The binding site on depactin, an actin-binding protein from the starfish Asterias, poses a mixed chemical problem. Exposed hydrophobic side chains lie among lysines and serines, next to a stretch rich in carboxylates, so a binder has to cover nonpolar surface while accommodating the charges around it.

Target sequence: PQSGTALDENVKEEIRAFKMDQSKVKVPWMLLEIVQNDDRIDVVKVTKKAGPSDNLETLREELKQREVVYFVLDYEPSEEKRAKHNIPKGKTYPLTCFWSMETANIKLKMKYSSTVGTLKSATSTLKTYLEAHDFDDLSEEAIGDKIKNF

The starting design was a helical minibinder of 93 residues: DDDRDEERDARRFYERLARRIDRLRRRLRDARDRGDRRRRRRLLRRLDRLLRAAIEALRELVRNPRIPDDLRDFFRAEIPRLEERERRIVREL

Modelled complex:
Amino acid sequence: PQSGTALDENVKEEIRAFKMDQSKVKVPWMLLEIVQNDDRIDVVKVTKKAGPSDNLETLREELKQREVVYFVLDYEPSEEKRAKHNIPKGKTYPLTCFWSMETANIKLKMKYSSTVGTLKSATSTLKTYLEAHDFDDLSEEAIGDKIKNF
Amino acid sequence: DDDRDEERDARRFYERLARRIDRLRRRLRDARDRGDRRRRRRLLRRLDRLLRAAIEALRELVRNPRIPDDLRDFFRAEIPRLEERERRIVREL
């Protein structure tokens, strides 16, 4: 353990379910945050899951409200990107992201940055990891650069 | 123990920050080599923003008494180096 921050006991199963999820959610995503559990131990915990009314825009609104957060997303490329790279319709690419605003409080940046190893361990079945500091880092070009096997 | 955690977090934060800077510098060099002026300008702005954020972060770390003196001295020495890099980036913009 690189930071002394642990995983909430449910996170690994929640990531597994996310990857295998057959729900009706159009754009699957989840937020993960470092919180204190009942024993006052810092843990990485899933704090929000996309529901039926959620999409990429609601994810973006959540990110705007947070200095730092982790998230997972089952990314579906645009029609233009699919055509350019011969990607089958419906093909998705699950990814993990560390969102950290440049203006974020330094103690939060340090805490989340040092915990990325723990996050990656919990999300290792998702192939793509990226770090984003603004929405330019989450553009299709930026995501595509991280997904080597389009 | 809390001080050991704070030192470790600061070292890891700086290491990631340094890697981010190096990555952008490599991408900027590639854009220059290819003559891609639009991408070069975009990367210059991103690198300037990153350098300014790094300088501010290091200033905060220098003021953090839970971080050992030798590490704070290292951060303190890094600030003028990053400031010089940022000035060069601004001049190129």

All the structures here, and every gain, loss or tie, were computed rather than measured.

## Position 13

The first variant changed the binder's phenylalanine 13 to leucine. The ring, on helix 1, had rested against the target's Ile106, Lys109 and Met110. The variant showed poorer predicted binding. Leucine kept Ile106 and Met110 but no longer reached Lys109, and the binder's Arg16 lost its hydrogen bond to Ser113. The smaller side chain probably covered this patch less completely.

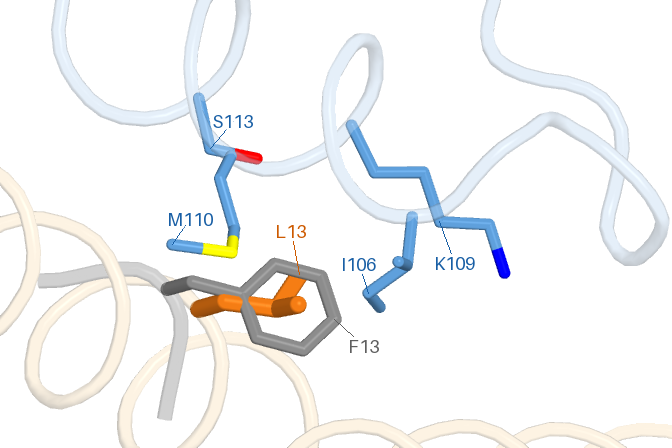
Phenylalanine 13 to leucine, with the old side chain gray, the new one orange, and the target's Ile106, Lys109, Met110 and Ser113 blue. Here and below, any dashes link polar atoms that lie close in one sampled model; only those that persist from model to model count as bonds in the text.

## Positions 10, 20 and 42

Next came alanine 10 to methionine, arginine 20 to methionine and arginine 42 to glutamate. Arg20 had paired with the target's Glu102 and hydrogen-bonded to His133, while Ala10 and Arg42 had only grazed Met110 and Glu141, respectively. Modelled with the target, this variant seemed a weaker binder. The pose shifted, Met20 kept only packing against His133, and the binder's Arg46 parted from Asp137. Removing positive charge near an acidic surface is a plausible cause, though no mutation was isolated.

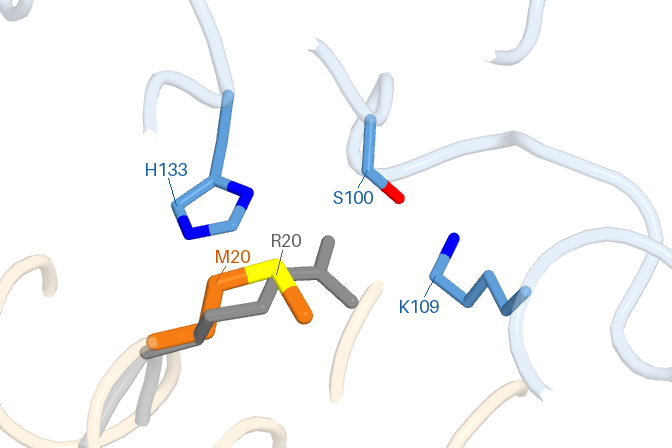
Arginine 20 to methionine, with the old binder laid onto the new pose, near the target's Ser100, Lys109 and His133.

## Positions 1, 12 and 60

This variant combined aspartate 1 to serine, arginine 12 to isoleucine and glutamate 60 to phenylalanine. Asp1 had no lasting contact, Arg12 lay against the target's Ser114, and Glu60, on helix 2, against Ile106. The prediction was for much tighter binding, and this became the best design so far. Ser1 stayed free, Ile12 kept Ser114, and Phe60 touched both Ile106 and Lys107. A ring should suit that nonpolar surface better than a carboxylate, but the gain belongs to the mutations as a set.

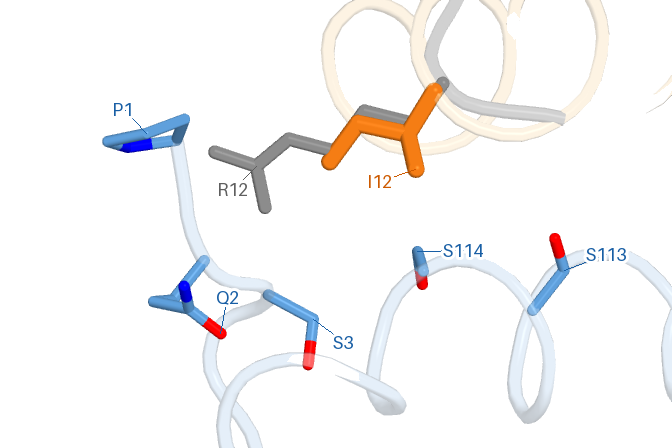
Arginine 12 to isoleucine, with the target's Pro1, Gln2, Ser3, Ser113 and Ser114.

## Position 61

Leucine 61, which sat against the target's Met110, was changed to isoleucine. Predicted binding was essentially unchanged, so leucine stayed. Isoleucine made the same contact, suggesting that either aliphatic shape would serve.

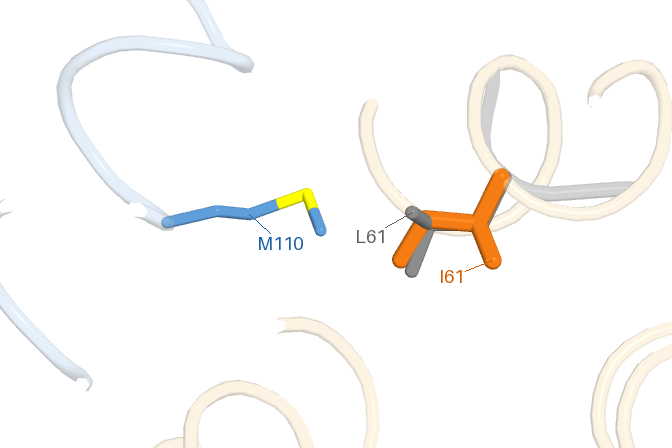
Leucine 61 to isoleucine, beside the target's Met110.

## Position 50

The mutation of leucine 50 to alanine shortened a helix 2 side chain that had only brushed the target's Glu102. In the model this appeared to be a stronger binder, and it was carried forward. Alanine hardly touched Glu102 either, but the binder's Arg20 gained salt bridges to Asp134 and Asp137, and Phe13 regained a contact with Ile106. Some helix 1 contacts with Ser114 and Tyr129 were lost. Less bulk may have let the binder settle closer to the aspartates.

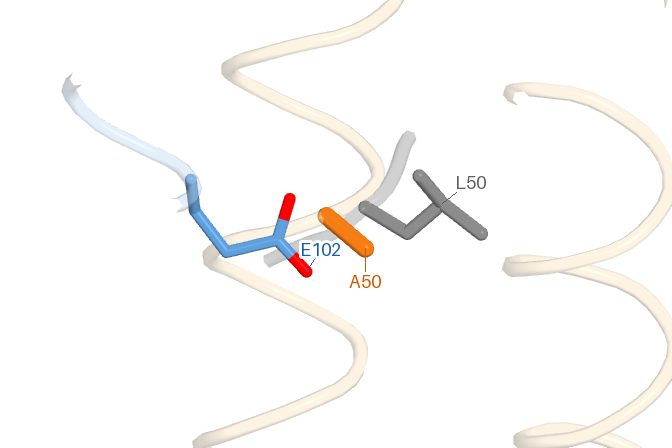
Leucine 50 to alanine, near the target's Glu102.

## Position 53

Alanine 53, tucked against the target's Glu102, was changed to threonine. Binding was predicted to be much looser than for the best design so far. Threonine merely skimmed Glu102, Ile106 and Lys109, while the binder's Arg20 lost Asp134 and Asp137, and Arg27 also lost Asp137. There was apparently little room for a branched side chain.

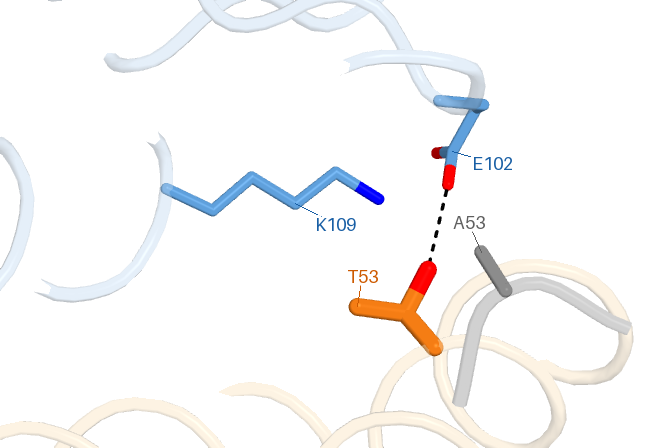
Alanine 53 to threonine, with the target's Glu102 and Lys109.

## Position 42

The mutation of arginine 42 to lysine altered a residue that by now formed a salt bridge with the target's Asp136. The variant showed about the same computed binding and was not kept. Lysine preserved the bridge and lay against the aspartate, so either cation seemed adequate.

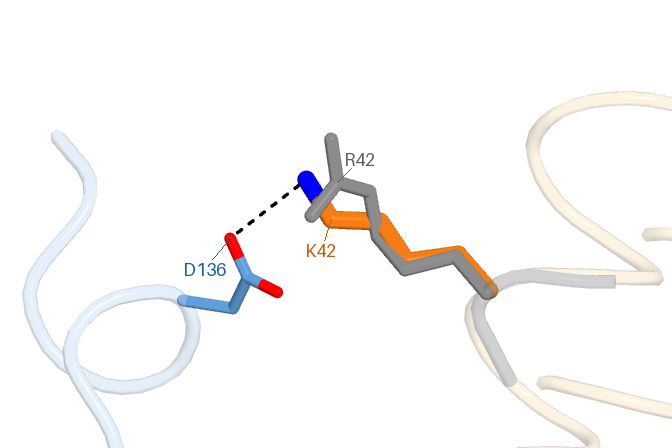
Arginine 42 to lysine, beside the target's Asp136.

## Position 88

On helix 3, arginine 88, which had no steady contact with the target, was changed to alanine. The modelled variant seemed no different as a binder, and arginine was retained. Alanine likewise stayed clear of the interface.

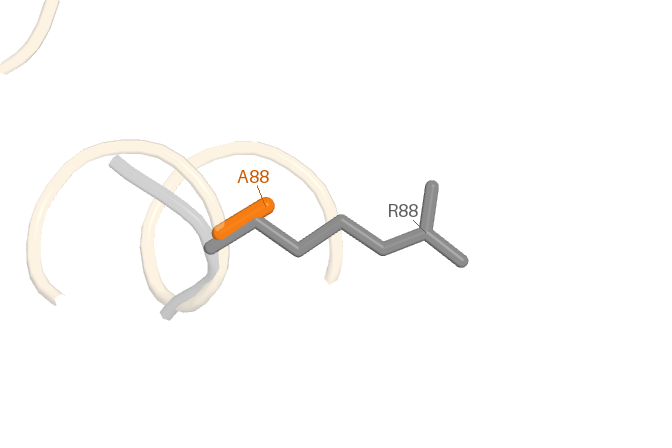
Arginine 88 to alanine, with no target residue close enough to be drawn.

## Positions 16, 20 and 46

This variant changed arginine 16 to glutamate, arginine 20 to lysine and arginine 46 to histidine. Arg16 had contacted the target's Ser113, Val116 and Glu131. Arg20 had bridged to Glu102, Asp134 and Asp137, and Arg46 to Asp134, Asp136 and Asp137. The expected binding was far looser. The pose moved, leaving Glu16 scarcely touching Ser113, Lys20 turned to Glu131 and His133, and His46 with only a hydrogen bond to Asp137. The collapse of the salt-bridge network probably mattered, although the individual effects cannot be separated.

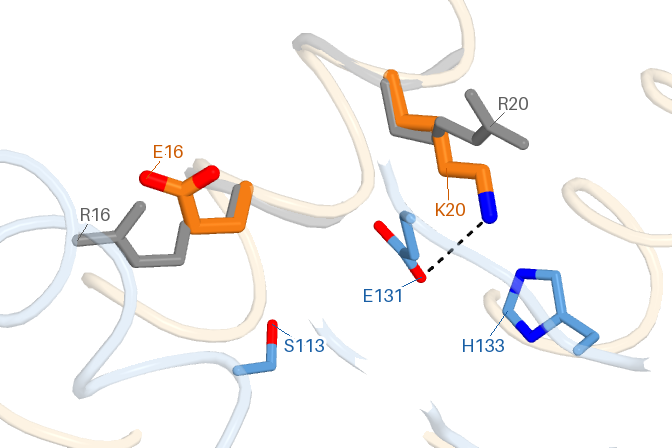
Arginine 20 to lysine and arginine 16 to glutamate, with the old binder laid onto the new pose, near the target's Ser113, Glu131 and His133.

## Positions 9, 13 and 16

Here the mutations were aspartate 9 to isoleucine, phenylalanine 13 to histidine and arginine 16 to lysine. Asp9 had touched the target's Ser114, Phe13 had covered Ile106, Lys109 and Met110, and Arg16 had engaged Ser113, Val116 and Glu131. The variant showed much poorer predicted binding. Ile9 and His13 kept the same neighbours, while Lys16 made only glancing contacts. A more polar ring on the hydrophobic patch and a disengaged position 16 could both have contributed.

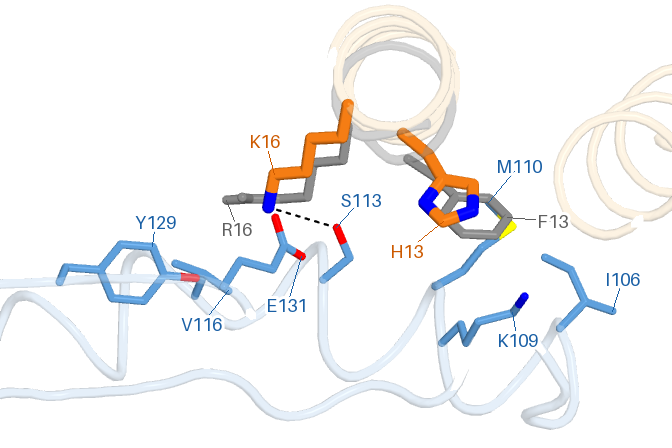
Phenylalanine 13 to histidine and arginine 16 to lysine, with target residues including Ile106, Lys109, Met110, Ser113 and Glu131.

## Position 53 again

Alanine 53, still against the target's Glu102, was changed to glutamate. In the modelled complex it seemed a weaker binder. Glutamate gained a salt bridge to Lys109 and a hydrogen bond to His133, but the binder's Arg20, Arg27 and Arg42 lost bridges to Asp134, Asp137 and Asp136, respectively. As with threonine, a larger residue here appeared to disturb the charge pairs nearby.

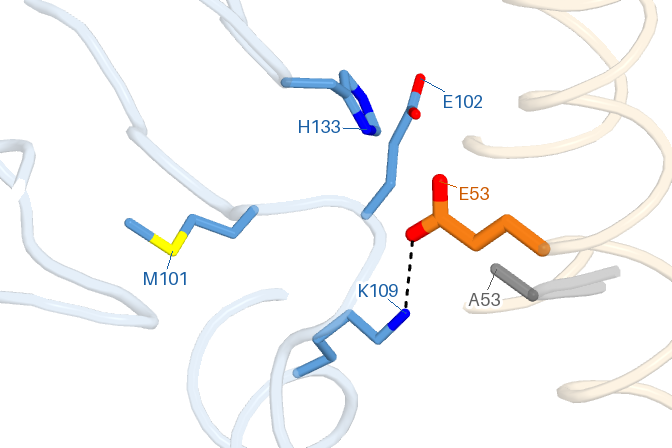
Alanine 53 to glutamate, among the target's Met101, Glu102, Lys109 and His133.

## Position 12

Isoleucine 12, now only grazing the target's Ser113, was changed to threonine. The prediction was about level with the best design so far, which stood. Threonine touched Ser113 just as lightly, and although the binder's Phe13 lost Ile106, position 12 did not seem to need a hydrophobic residue.

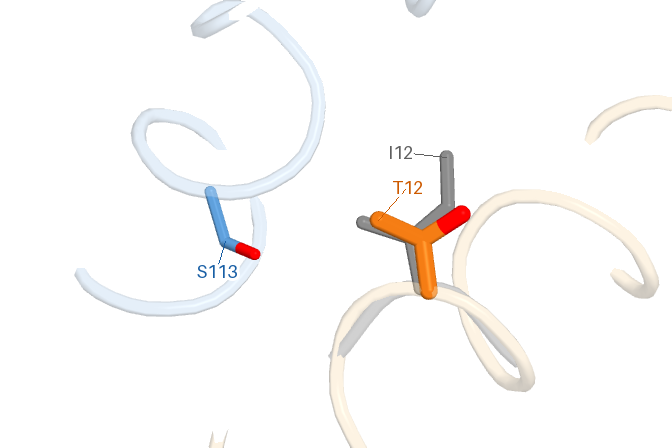
Isoleucine 12 to threonine, near the target's Ser113.

## Position 16

The mutation of arginine 16 to methionine replaced a side chain that hydrogen-bonded to the target's Ser113, touched Val116 and paired with Glu131. The variant showed better predicted binding and became the best design so far. Methionine nestled against Phe98, Ser113, Glu131 and His133, while the binder's Arg19 took over the salt bridge to Glu131. An uncharged, flexible chain probably suited this partly aromatic surface, which neither glutamate nor lysine had packed against closely in the combined variants.

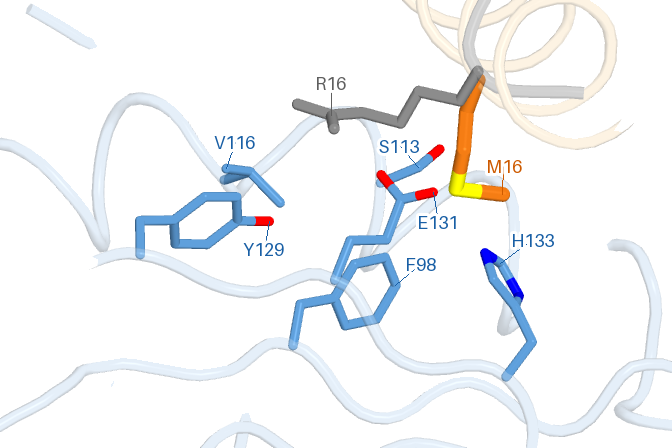
Arginine 16 to methionine, with target residues including Phe98, Ser113, Glu131 and His133.

## Position 8

Arginine 8, on helix 1 with no persistent target contact, was changed to aspartate. The modelled variant seemed to bind about equally well and was not adopted. Aspartate also found no partner, which probably explains why reversing the charge mattered so little.

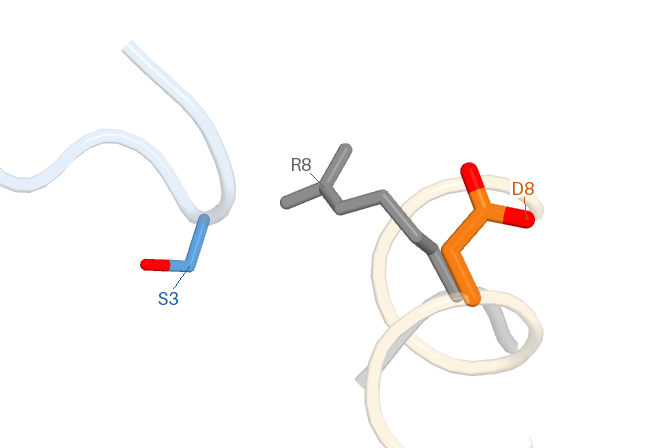
Arginine 8 to aspartate, near the target's Ser3.

## Position 39

The mutation of arginine 39 to alanine replaced the helix 2 partner of the target's Glu141. Predicted binding was indistinguishable from the best design so far, so arginine remained. The salt bridge disappeared, and the binder's Arg8 gained a hydrogen bond to the backbone of Gln2. Either the outlying bridge was worth little or the new bond offset its loss.

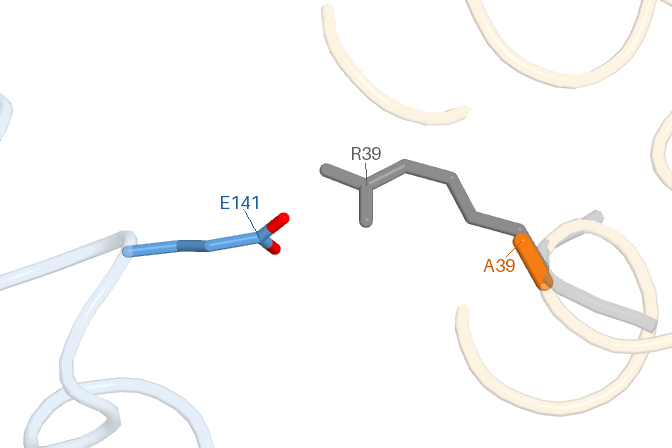
Arginine 39 to alanine, near the target's Glu141.

## What the target asks of a binder

The best design overall carried Ser1, Ile12, Ala50, Phe60 and Met16. It was predicted to bind far better than the start, with a confidently modelled interface.

Final sequence: SDDRDEERDARIFYEMLARRIDRLRRRLRDARDRGDRRRRRRLLRRLDRALRAAIEALRFLVRNPRIPDDLRDFFRAEIPRLEERERRIVREL

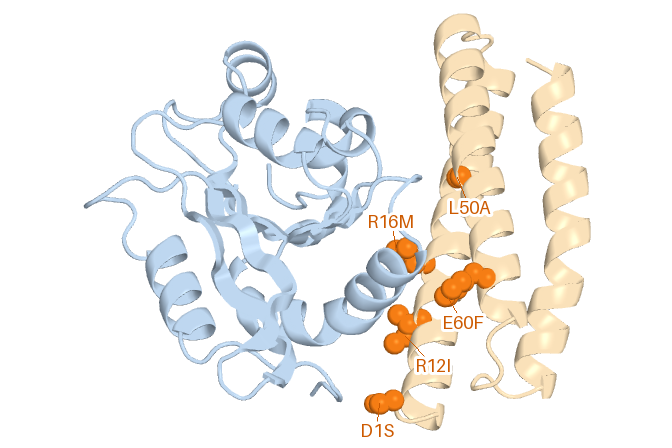
The whole final complex, with the target pale blue, the binder pale orange, and side chains that differ from the start as orange spheres.

The predictions favor nonpolar cover for the target's Ile106 and Met110 and the neighbouring lysines: phenylalanine at binder position 13, leucine or isoleucine at 61, and possibly phenylalanine at 60, which was never tested alone. At 16 they favor methionine against Phe98 and His133, with Arg19 pairing with Glu131.

The acidic surface of Glu102, Asp134, Asp136 and Asp137 appears to want arginines at binder positions 20, 27 and 46, though that rests on contacts and combined mutations, and either arginine or lysine at 42. Positions 8, 12, 39 and 88 tolerated the substitutions tried. The models argue against leucine at 13, against stripping positive charge from opposite the aspartates, and against going larger than alanine at 50 or 53, where even a new salt bridge from position 53 did not make up for the contacts lost around it.